# Reading a nanobody interface one side chain at a time

The starting design was a nanobody (VHH) of 119 residues, modelled against an HTH arsR-type domain-containing protein from Nitrososphaera. The target sequence may represent just one domain of that protein.

Target sequence: MKGTLDSITASSKWIEQTLSSKVRIRILVFLAANRGRAFSRYKISSATNVSAKEVSKHMKILVEAKLVKTVSGGVMLYSFDEGELALLFAEFLRRCVS

Starting nanobody: QVQLAETGGGLVQPGGARTLSCAASESISRMLVMGWYRQAPGKPRELVAEILHSGLTKYGDSLKGRFTISRDNAANTVNLQMNNLAPEDTALYYCNANENIFPDQGNYWGQGTQVTVSS

The two are predicted to dock like this:
């Protein structure tokens, strides 16, 4: 029988890569709670108590996962993504807090 | 900001049906939740129905089965079909839209439409 672990790993890869860090989840929730607004890594750093260097690492992962988008304007800004996946995730978060 | 306009209220006889409609001034596709609330005289506002952007619905405890919420993204409306109406359903019905993961933030409200079920 093909291993159950192989099936779980393939099915959960996105989740494990995206949601395995408490710090990254804290940043993601901050952005989700401020949908429609864009923030520099320094603003995210101060709002979440995460160094700007670490914020940059987490942003790269979240942008690749399509939960966060970049916004151009002289300085790199980040916003919660407006795509279908991000919107479903925000809906999930709302269900968790209500 | 988003403005919500309710239509479809009025007088209805007991056992009757009515469809309320809520038109939004901006696209409803960005809202996490759209819903209907009602307030009868002397009572607090209560949930009637809500629909998530995914299509998942939730109804007030005593209303399930008689009322159906639906959304039409193309028409930019959220509708409430009310069947088998009774005098206790008499209330001012409000459309609500919410864009936030925290339910007590980011709410937009319509002005309300009166539904009156004659005794």
């Amino acid at each position: 029988m093909k291993g159950t672990l192989d099936s779980i790993t393939a099915s959960s890869k996105w989740i494990e890569q995206t949601l395995s860090s408490k710090v990254r989840i804290r940043i993601l929730v901050f952005l989700a709670a401020n949908r429609g607004r864009a923030f520099s890594r320094y603003k995210i750093s101060s709002a979440t108590n995460v160094s700007a260097k670490e914020v940059s690492k987490h942003m790269k992962i979240l942008v690749e996962a399509k939960l966060v988008k970049t916004v151009s304007g002289g300085v790199m800004l980040y916003s919660f993504d407006e795509g279908e996946l991000a919107l479903l995730f925000a809906e999930f978060l709302r269900r968790c807090v209500s | 900001q988003v403005q919500l306009a309710e239509t479809g209220g009025g007088l209805v006889q007991p056992g009757g049906a009515r469809t309320l409609s809520c038109a939004a001034s901006e696209s409803i596709s960005r809202m996490l939740v759209m819903g209907w609330y009602r307030q009868a005289p002397g009572k607090p506002r209560e949930l009637v129905a809500e629909i998530l952007h995914s299509g998942l619905t939730k109804y007030g405890d005593s209303l399930k089965g008689r009322f159906t919420i639906s959304r039409d993204n193309a028409a930019n409306t959220v509708n409430l079909q009310m069947n088998n109406l009774a005098p206790e359903d008499t209330a001012l019905y409000y459309c609500n839209a919410n864009e936030n993961i925290f339910p007590d933030q980011g709410n937009y409200w319509g002005q309300g439409t009166q539904v009156t079920v004659s005794s």

Every structure and binding verdict here came from computation, with no experimental measurement behind it. Residues are numbered sequentially along each chain, without an antibody numbering scheme.

The nanobody sat with all three CDR loops on a largely helical surface. In CDR1, Arg30 made a backbone hydrogen bond with target Arg35 and a salt bridge with target Glu82, while Leu32 and Val33 supplied nonpolar contact. CDR2 lay along target Leu87, Glu91 and Arg95. CDR3 gathered around target Arg94 and set its Ile101 and Phe102 against a hydrophobic patch that included target Ala33, Leu93 and Val97.

Each step made one replacement in the parent, meaning the best design up to that point, and was judged against it.

## 1. L56M

Leu56, in the binder's CDR2, only grazed target Arg95. Its replacement by the more flexible methionine was predicted to be harmless, with no real gain, and the parent was kept.

Met56 brushed target Glu91 instead. Binder His53 traded its backbone hydrogen bond with Glu91 for a hydrogen bond to target Glu84, and binder Arg30 came near the like charge of target Arg35. Position 56 was probably too peripheral for this exchange to matter.

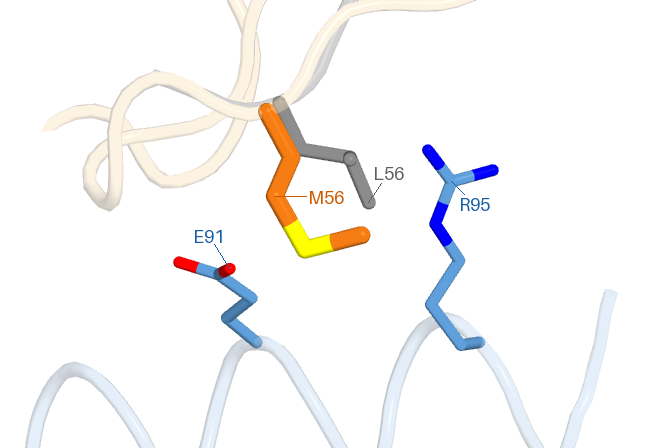
L56M near target Glu91 and Arg95, with the old side chain in gray, the new one in orange and target residues in blue. Each close-up shows one of several predicted models, with close polar atoms joined by dashes; the text goes by what most predictions agree on, which may be fewer bonds.

## 2. E99Q

Glu99 of CDR3 made a backbone hydrogen bond with target Arg35. When glutamine removed its negative charge, the modelled interaction stayed about as strong, so the parent stood.

Gln99 kept the bond, which suggests that the contact did not depend on charge. Binder His53 again lost its backbone bond with target Glu91, this time both touching and hydrogen-bonding to target Glu84.

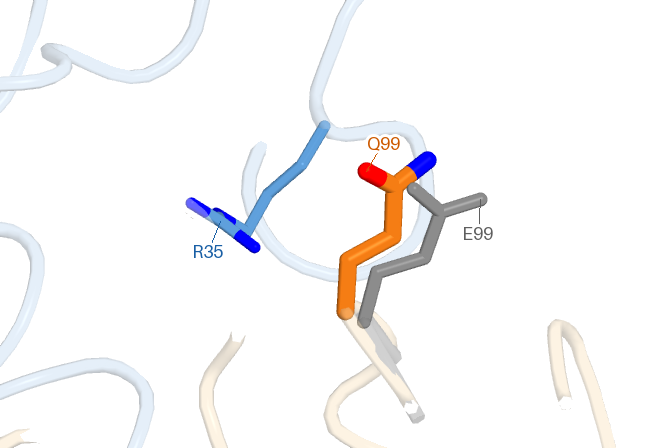
The E99Q replacement beside target Arg35.

## 3. L32I

In CDR1, Leu32 rested against target Arg35 and Ala90. Its isomer isoleucine was predicted to leave the stability of the complex essentially unchanged and was not carried forward.

Ile32 lay against target Ala90, Glu91 and Arg94. Binder Arg30 lost its salt bridge with target Glu82, and binder His53 switched its hydrogen bonding from target Glu91 to Glu84. A hydrophobic side chain of the same size could apparently fill this space in a different way.

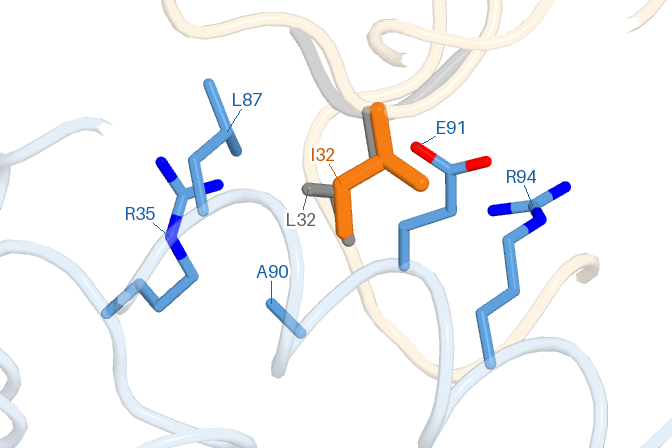
L32I among target Arg35, Leu87, Ala90, Glu91 and Arg94.

## 4. L56S

Here the binder's Leu56, with its glancing contact to target Arg95, became a small, polar serine. The predicted effect was neutral, and the parent remained.

Ser56 hydrogen-bonded to Arg95, which also gained a salt bridge with binder Glu50. Meanwhile binder Asn98 lost its contacts with target Arg94, and binder Leu32 shifted from target Arg35 to Glu91. Gains and losses may have cancelled: a new hydrogen bond need not improve the interface as a whole.

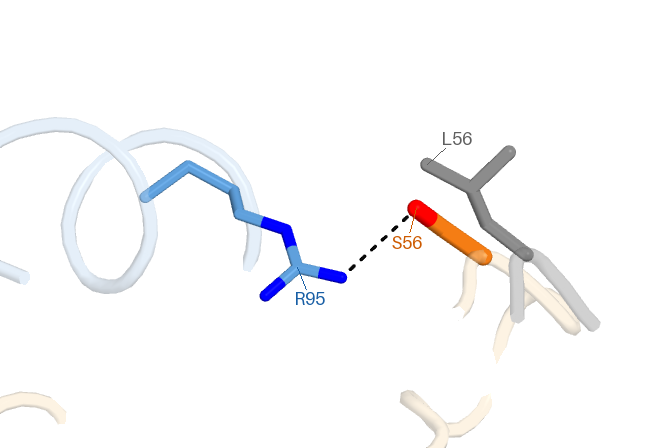
The L56S replacement next to target Arg95.

## 5. S54T

Ser54 of CDR2 held target Glu91 through both backbone and side-chain hydrogen bonding. Threonine keeps the hydroxyl and adds a methyl group. This replacement was predicted to destabilize the complex severely and was rejected.

The variant could not be placed reliably on the target, so its contacts were unknown. A plausible reading is that the extra methyl crowded a tight spot or turned the hydroxyl away from Glu91.

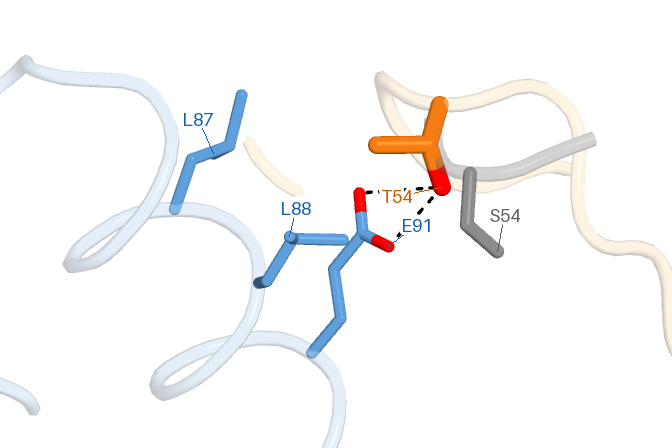
S54T with target Leu87, Leu88 and Glu91.

## 6. S29N

The binder's Ser29, in CDR1, made only faint contact with target Leu87. With asparagine there, the modelled interaction grew neither stronger nor weaker to any clear degree, and serine stayed.

Asn29 skimmed Leu87 just as lightly. The position probably lay too far out for either polar side chain to contribute much.

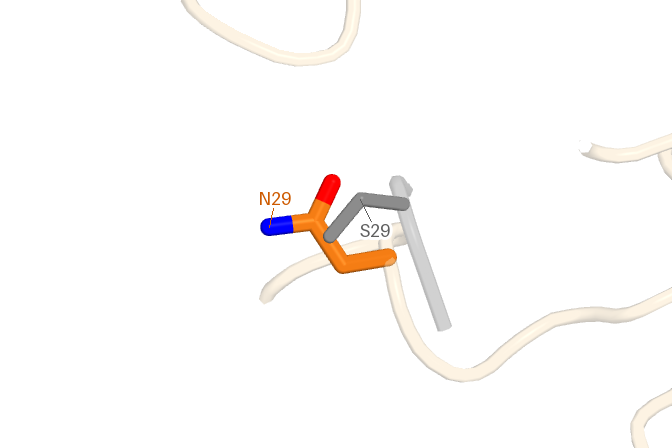
The S29N replacement, with no target residue close enough to be drawn.

## 7. L32V

Binder Leu32, lying against target Arg35 and Ala90, was next shortened to valine. The change was predicted to be harmful and was dropped.

No dependable binding pose emerged. Isoleucine had been tolerated and branches at the beta carbon just as valine does, so the likelier problem was that valine was too small to fill the space.

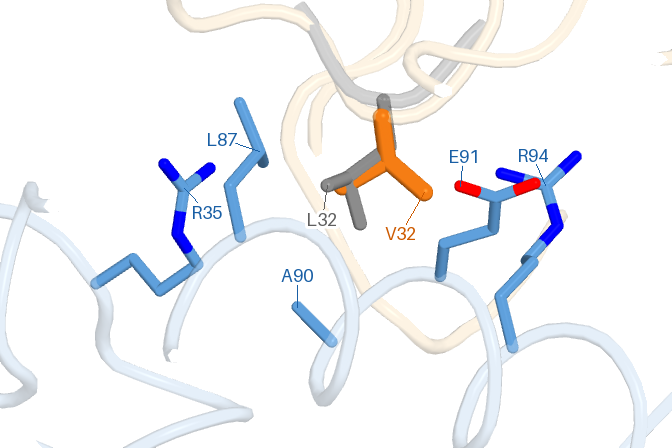
L32V in the vicinity of target Arg35, Leu87, Ala90, Glu91 and Arg94.

## 8. I101Y

Ile101 of CDR3 nestled among target Ala32, Ala33, Ala90, Leu93 and Arg94. Replacing it with tyrosine made the modelled interaction weaker, so isoleucine was retained.

The variant's position on the target was uncertain. A shallow site lined mainly by alanine and leucine suits a compact aliphatic group, and a long, rigid ring with a polar tip probably fitted it poorly.

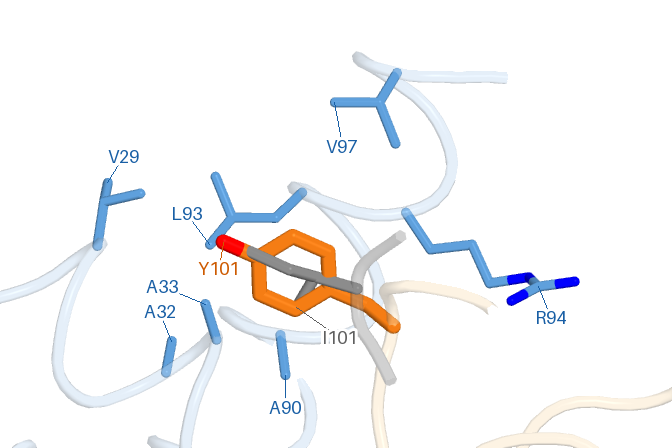
I101Y beside target Val29, Ala32, Ala33, Ala90, Leu93, Arg94 and Val97.

## 9. N98A

The binder's Asn98, in CDR3, both touched and hydrogen-bonded to target Arg94. Trimming it to alanine was predicted to destabilize the complex, and the parent was kept.

There was no trustworthy pose to inspect. Alanine lacks the amide that can accept a hydrogen bond from arginine. However, that bond had also vanished in step 4 without an overall penalty, so Asn98 may have helped to shape the loop as well.

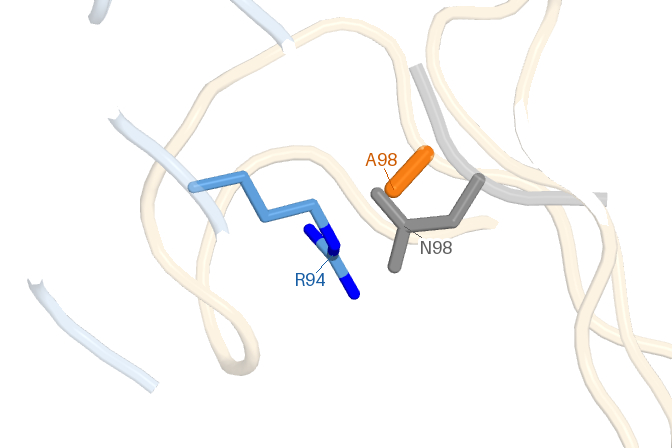
The N98A replacement facing target Arg94.

## 10. N100G

Asn100 of CDR3 was linked to target Arg94 by a backbone hydrogen bond. Glycine, which has no side chain, was predicted to be harmful here and was not adopted.

The modelling did not settle on a convincing pose. Glycine can still make backbone bonds, so the listed contact alone did not explain the result. Added flexibility may have loosened the loop that presented binder Ile101 and Phe102.

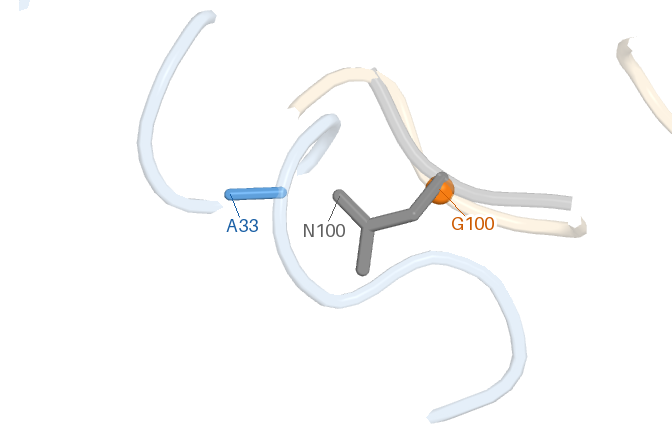
N100G close to target Ala33.

## 11. V33W

Binder Val33, in CDR1, leaned on target Arg94. With tryptophan in its place the modelled interaction became weaker, and valine stayed.

The bound arrangement was left in doubt. Tryptophan can stack well on arginine, but CDR3 already surrounded Arg94, and there was probably no room for so large a ring system.

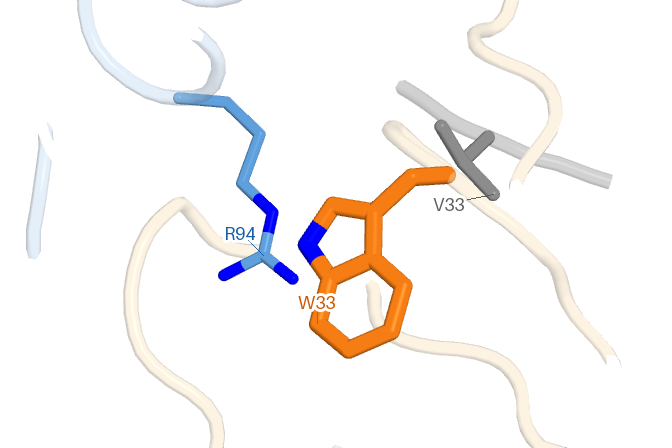
The V33W replacement alongside target Arg94.

## 12. L52Y

Leu52 of CDR2 lay across target Glu91 and Arg95. Tyrosine at this position was predicted to stabilize the complex, and the variant became the new parent.

Tyr52 touched the same residues. Binder His53 gained contact and a hydrogen bond with target Glu84, while binder Ile101 lost contact with target Arg94. The His53 bond had appeared in neutral variants too, so it was an unlikely explanation by itself. More probably, the broad ring covered the long Glu91 and Arg95 side chains better than leucine did, with a hydroxyl suited to their polar surroundings.

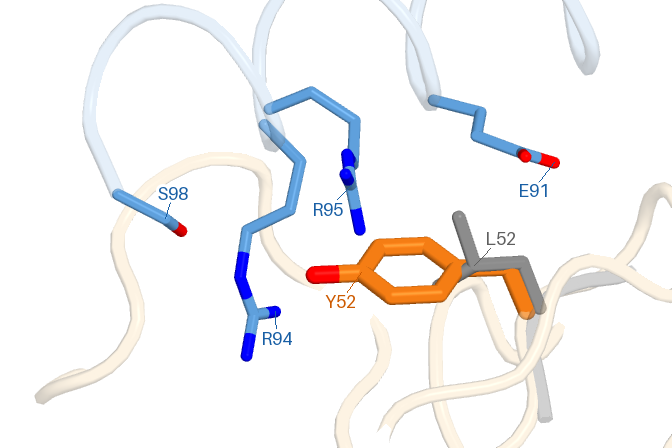
L52Y with target Glu91, Arg94, Arg95 and Ser98.

## 13. Y52N

The binder's Tyr52, resting on target Glu91 and Arg95, was exchanged for asparagine. The modelled interaction became much weaker, and tyrosine was kept.

No reliable pose was found. Asparagine offers hydrogen bonding but little surface to pack with. Taken together, leucine, tyrosine and asparagine suggested that this position needed bulk and nonpolar surface, even though its target neighbours were charged.

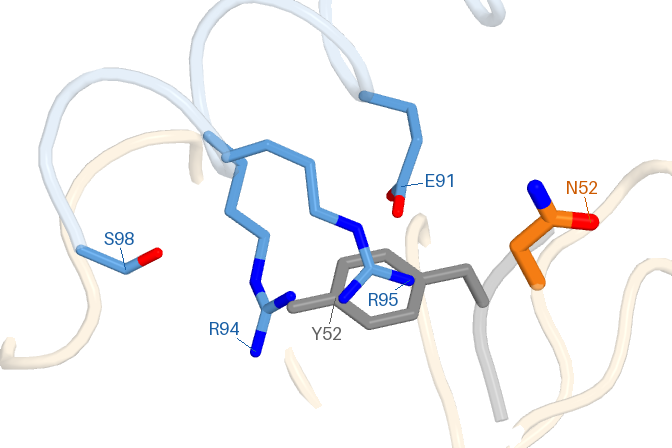
Y52N near target Glu91, Arg94, Arg95 and Ser98.

## 14. H53Y

In the parent, His53 of CDR2 touched target Glu84 and Leu87, hydrogen-bonded to Glu84 and made a backbone bond with target Glu91. Its replacement by tyrosine was predicted to be helpful, and the variant, now carrying L52Y and H53Y, took over as parent.

Tyr53 kept the backbone bond, gave up Glu84 and lay against target Leu87 and Leu88. Elsewhere, binder Leu32 lost contact with target Arg35. Covering the exposed leucines with a larger ring was probably worth more than the lost hydrogen bond.

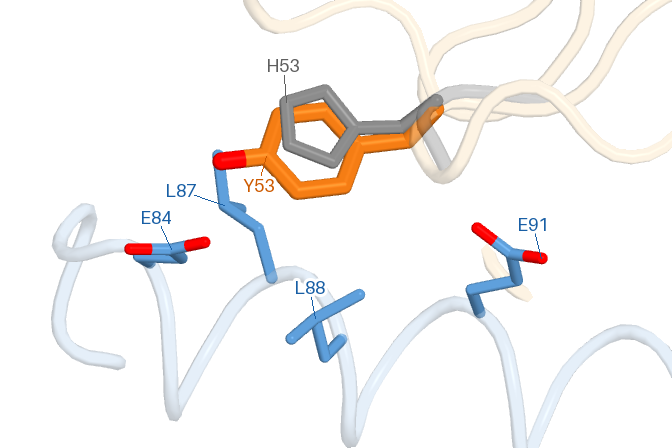
H53Y among target Glu84, Leu87, Leu88 and Glu91.

## 15. F102Y

Phe102 of CDR3 sat against target Ala33 and Val97. Adding a hydroxyl to make tyrosine was predicted to be harmless but brought no clear benefit, so the parent was unchanged.

Tyr102 kept the same contacts. The ring presumably did the work in both cases, with the hydroxyl neither clashing nor finding a partner.

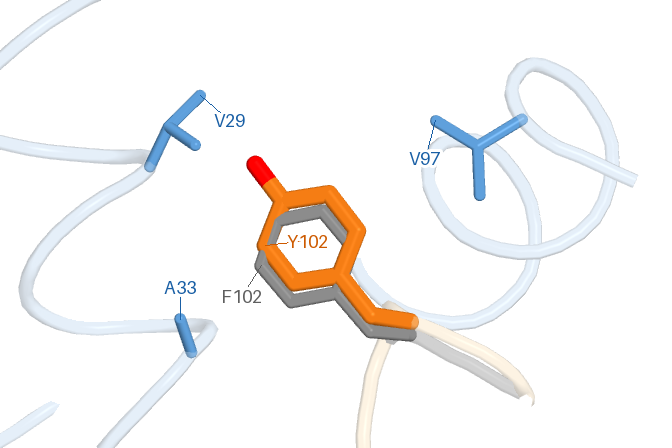
F102Y beside target Val29, Ala33 and Val97.

## 16. S29R

In this parent, binder Ser29 had no consistent contact with the target. A long, positively charged arginine left the modelled interaction about where it had been and was not retained.

Arg29 reached toward target Glu82, Glu84 and Leu87 but only brushed them, forming no salt bridge. As with asparagine earlier, the side chain seemed too far out at the rim to matter, even with opposite charges nearby.

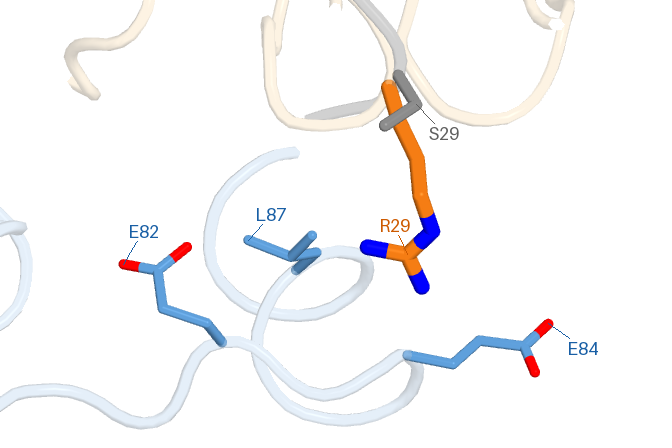
S29R with target Glu82, Glu84 and Leu87.

## 17. L32K

Binder Leu32, which by now rested only on target Ala90, was replaced by lysine. This was predicted to destabilize the complex greatly, and leucine stayed.

The variant had no credible pose of its own. Lysine would have brought a positive charge into a nonpolar contact flanked by target Arg35 and Arg94, so partial burial and repulsion were both plausible costs. With the isoleucine and valine results, this pointed to a need for an uncharged side chain of about leucine's size.

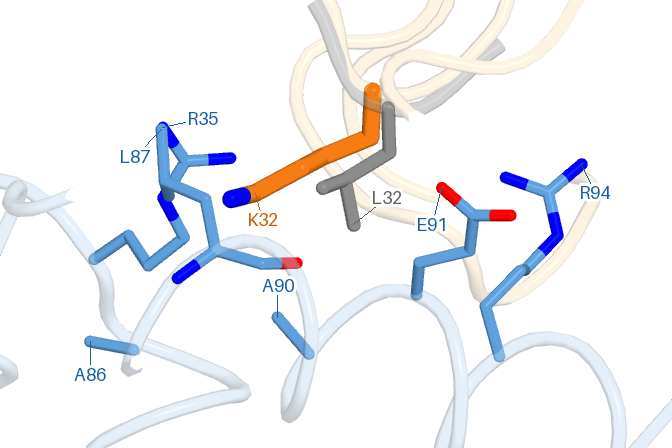
L32K, laid onto the parent's pose, with target Arg35, Ala86, Leu87, Ala90, Glu91 and Arg94.

## 18. Y53V

The binder's Tyr53 covered target Leu87 and Leu88 and made a backbone hydrogen bond with target Glu91. Valine in its place was predicted to be harmful and was discarded.

Val53 touched Leu87 and Glu91 but lost both Leu88 and the backbone bond. Binder Leu32 regained contact with target Arg35, and binder Asn98 packed against target Arg94, without making up the difference. Hydrophobicity alone seemed insufficient: of histidine, valine and tyrosine, only tyrosine reached Leu88.

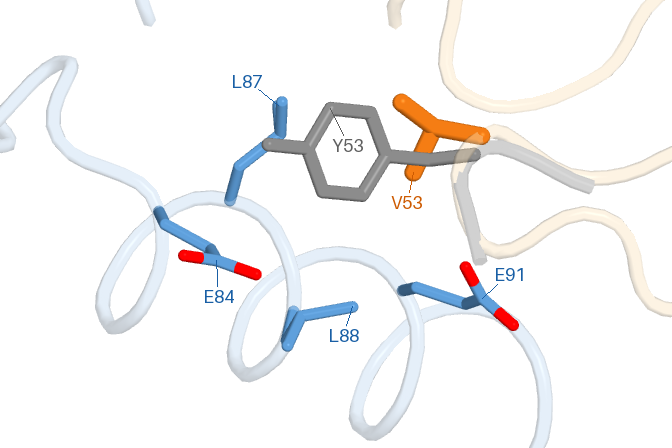
Y53V next to target Glu84, Leu87, Leu88 and Glu91.

## The resulting design

The best design was the one from step 14, carrying L52Y and H53Y. Its modelled interaction was far stronger than that of the starting design, although the predicted interface was only moderately confident.

Final nanobody: QVQLAETGGGLVQPGGARTLSCAASESISRMLVMGWYRQAPGKPRELVAEIYYSGLTKYGDSLKGRFTISRDNAANTVNLQMNNLAPEDTALYYCNANENIFPDQGNYWGQGTQVTVSS

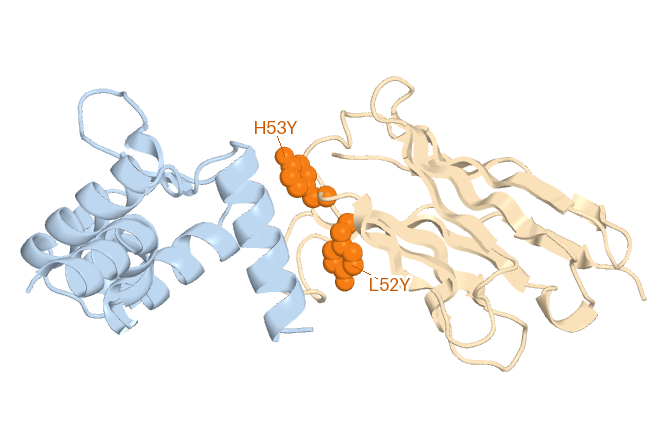
The whole final complex, with the target in pale blue, the binder in pale orange and the side chains that differ from the start as orange spheres.

## What this target wants from a binder

The predictions favored large aromatic side chains in CDR2, with Tyr52 across target Glu91 and Arg95 and Tyr53 over target Leu87 and Leu88. Next to them, they favored a small serine at binder position 54, hydrogen-bonded to Glu91.

Elsewhere they favored keeping the existing fit. In CDR1, that meant leucine or isoleucine at 32 against target Ala90, and a compact valine at 33 against target Arg94. In CDR3, it meant Asn98 and Asn100 bonding to Arg94, Ile101 in the patch formed by target Ala32, Ala33, Ala90 and Leu93, and phenylalanine or tyrosine at 102 against target Ala33 and Val97. Binder Arg30 and Pro103 also made contacts but were never varied, while positions 29, 56 and 99 tolerated the replacements tried without gaining from them.

The changes to avoid, by these predictions, were added bulk at binder positions 33, 54 and 101, smaller side chains at 32, 52, 53, 98 and 100, and a positive charge at 32.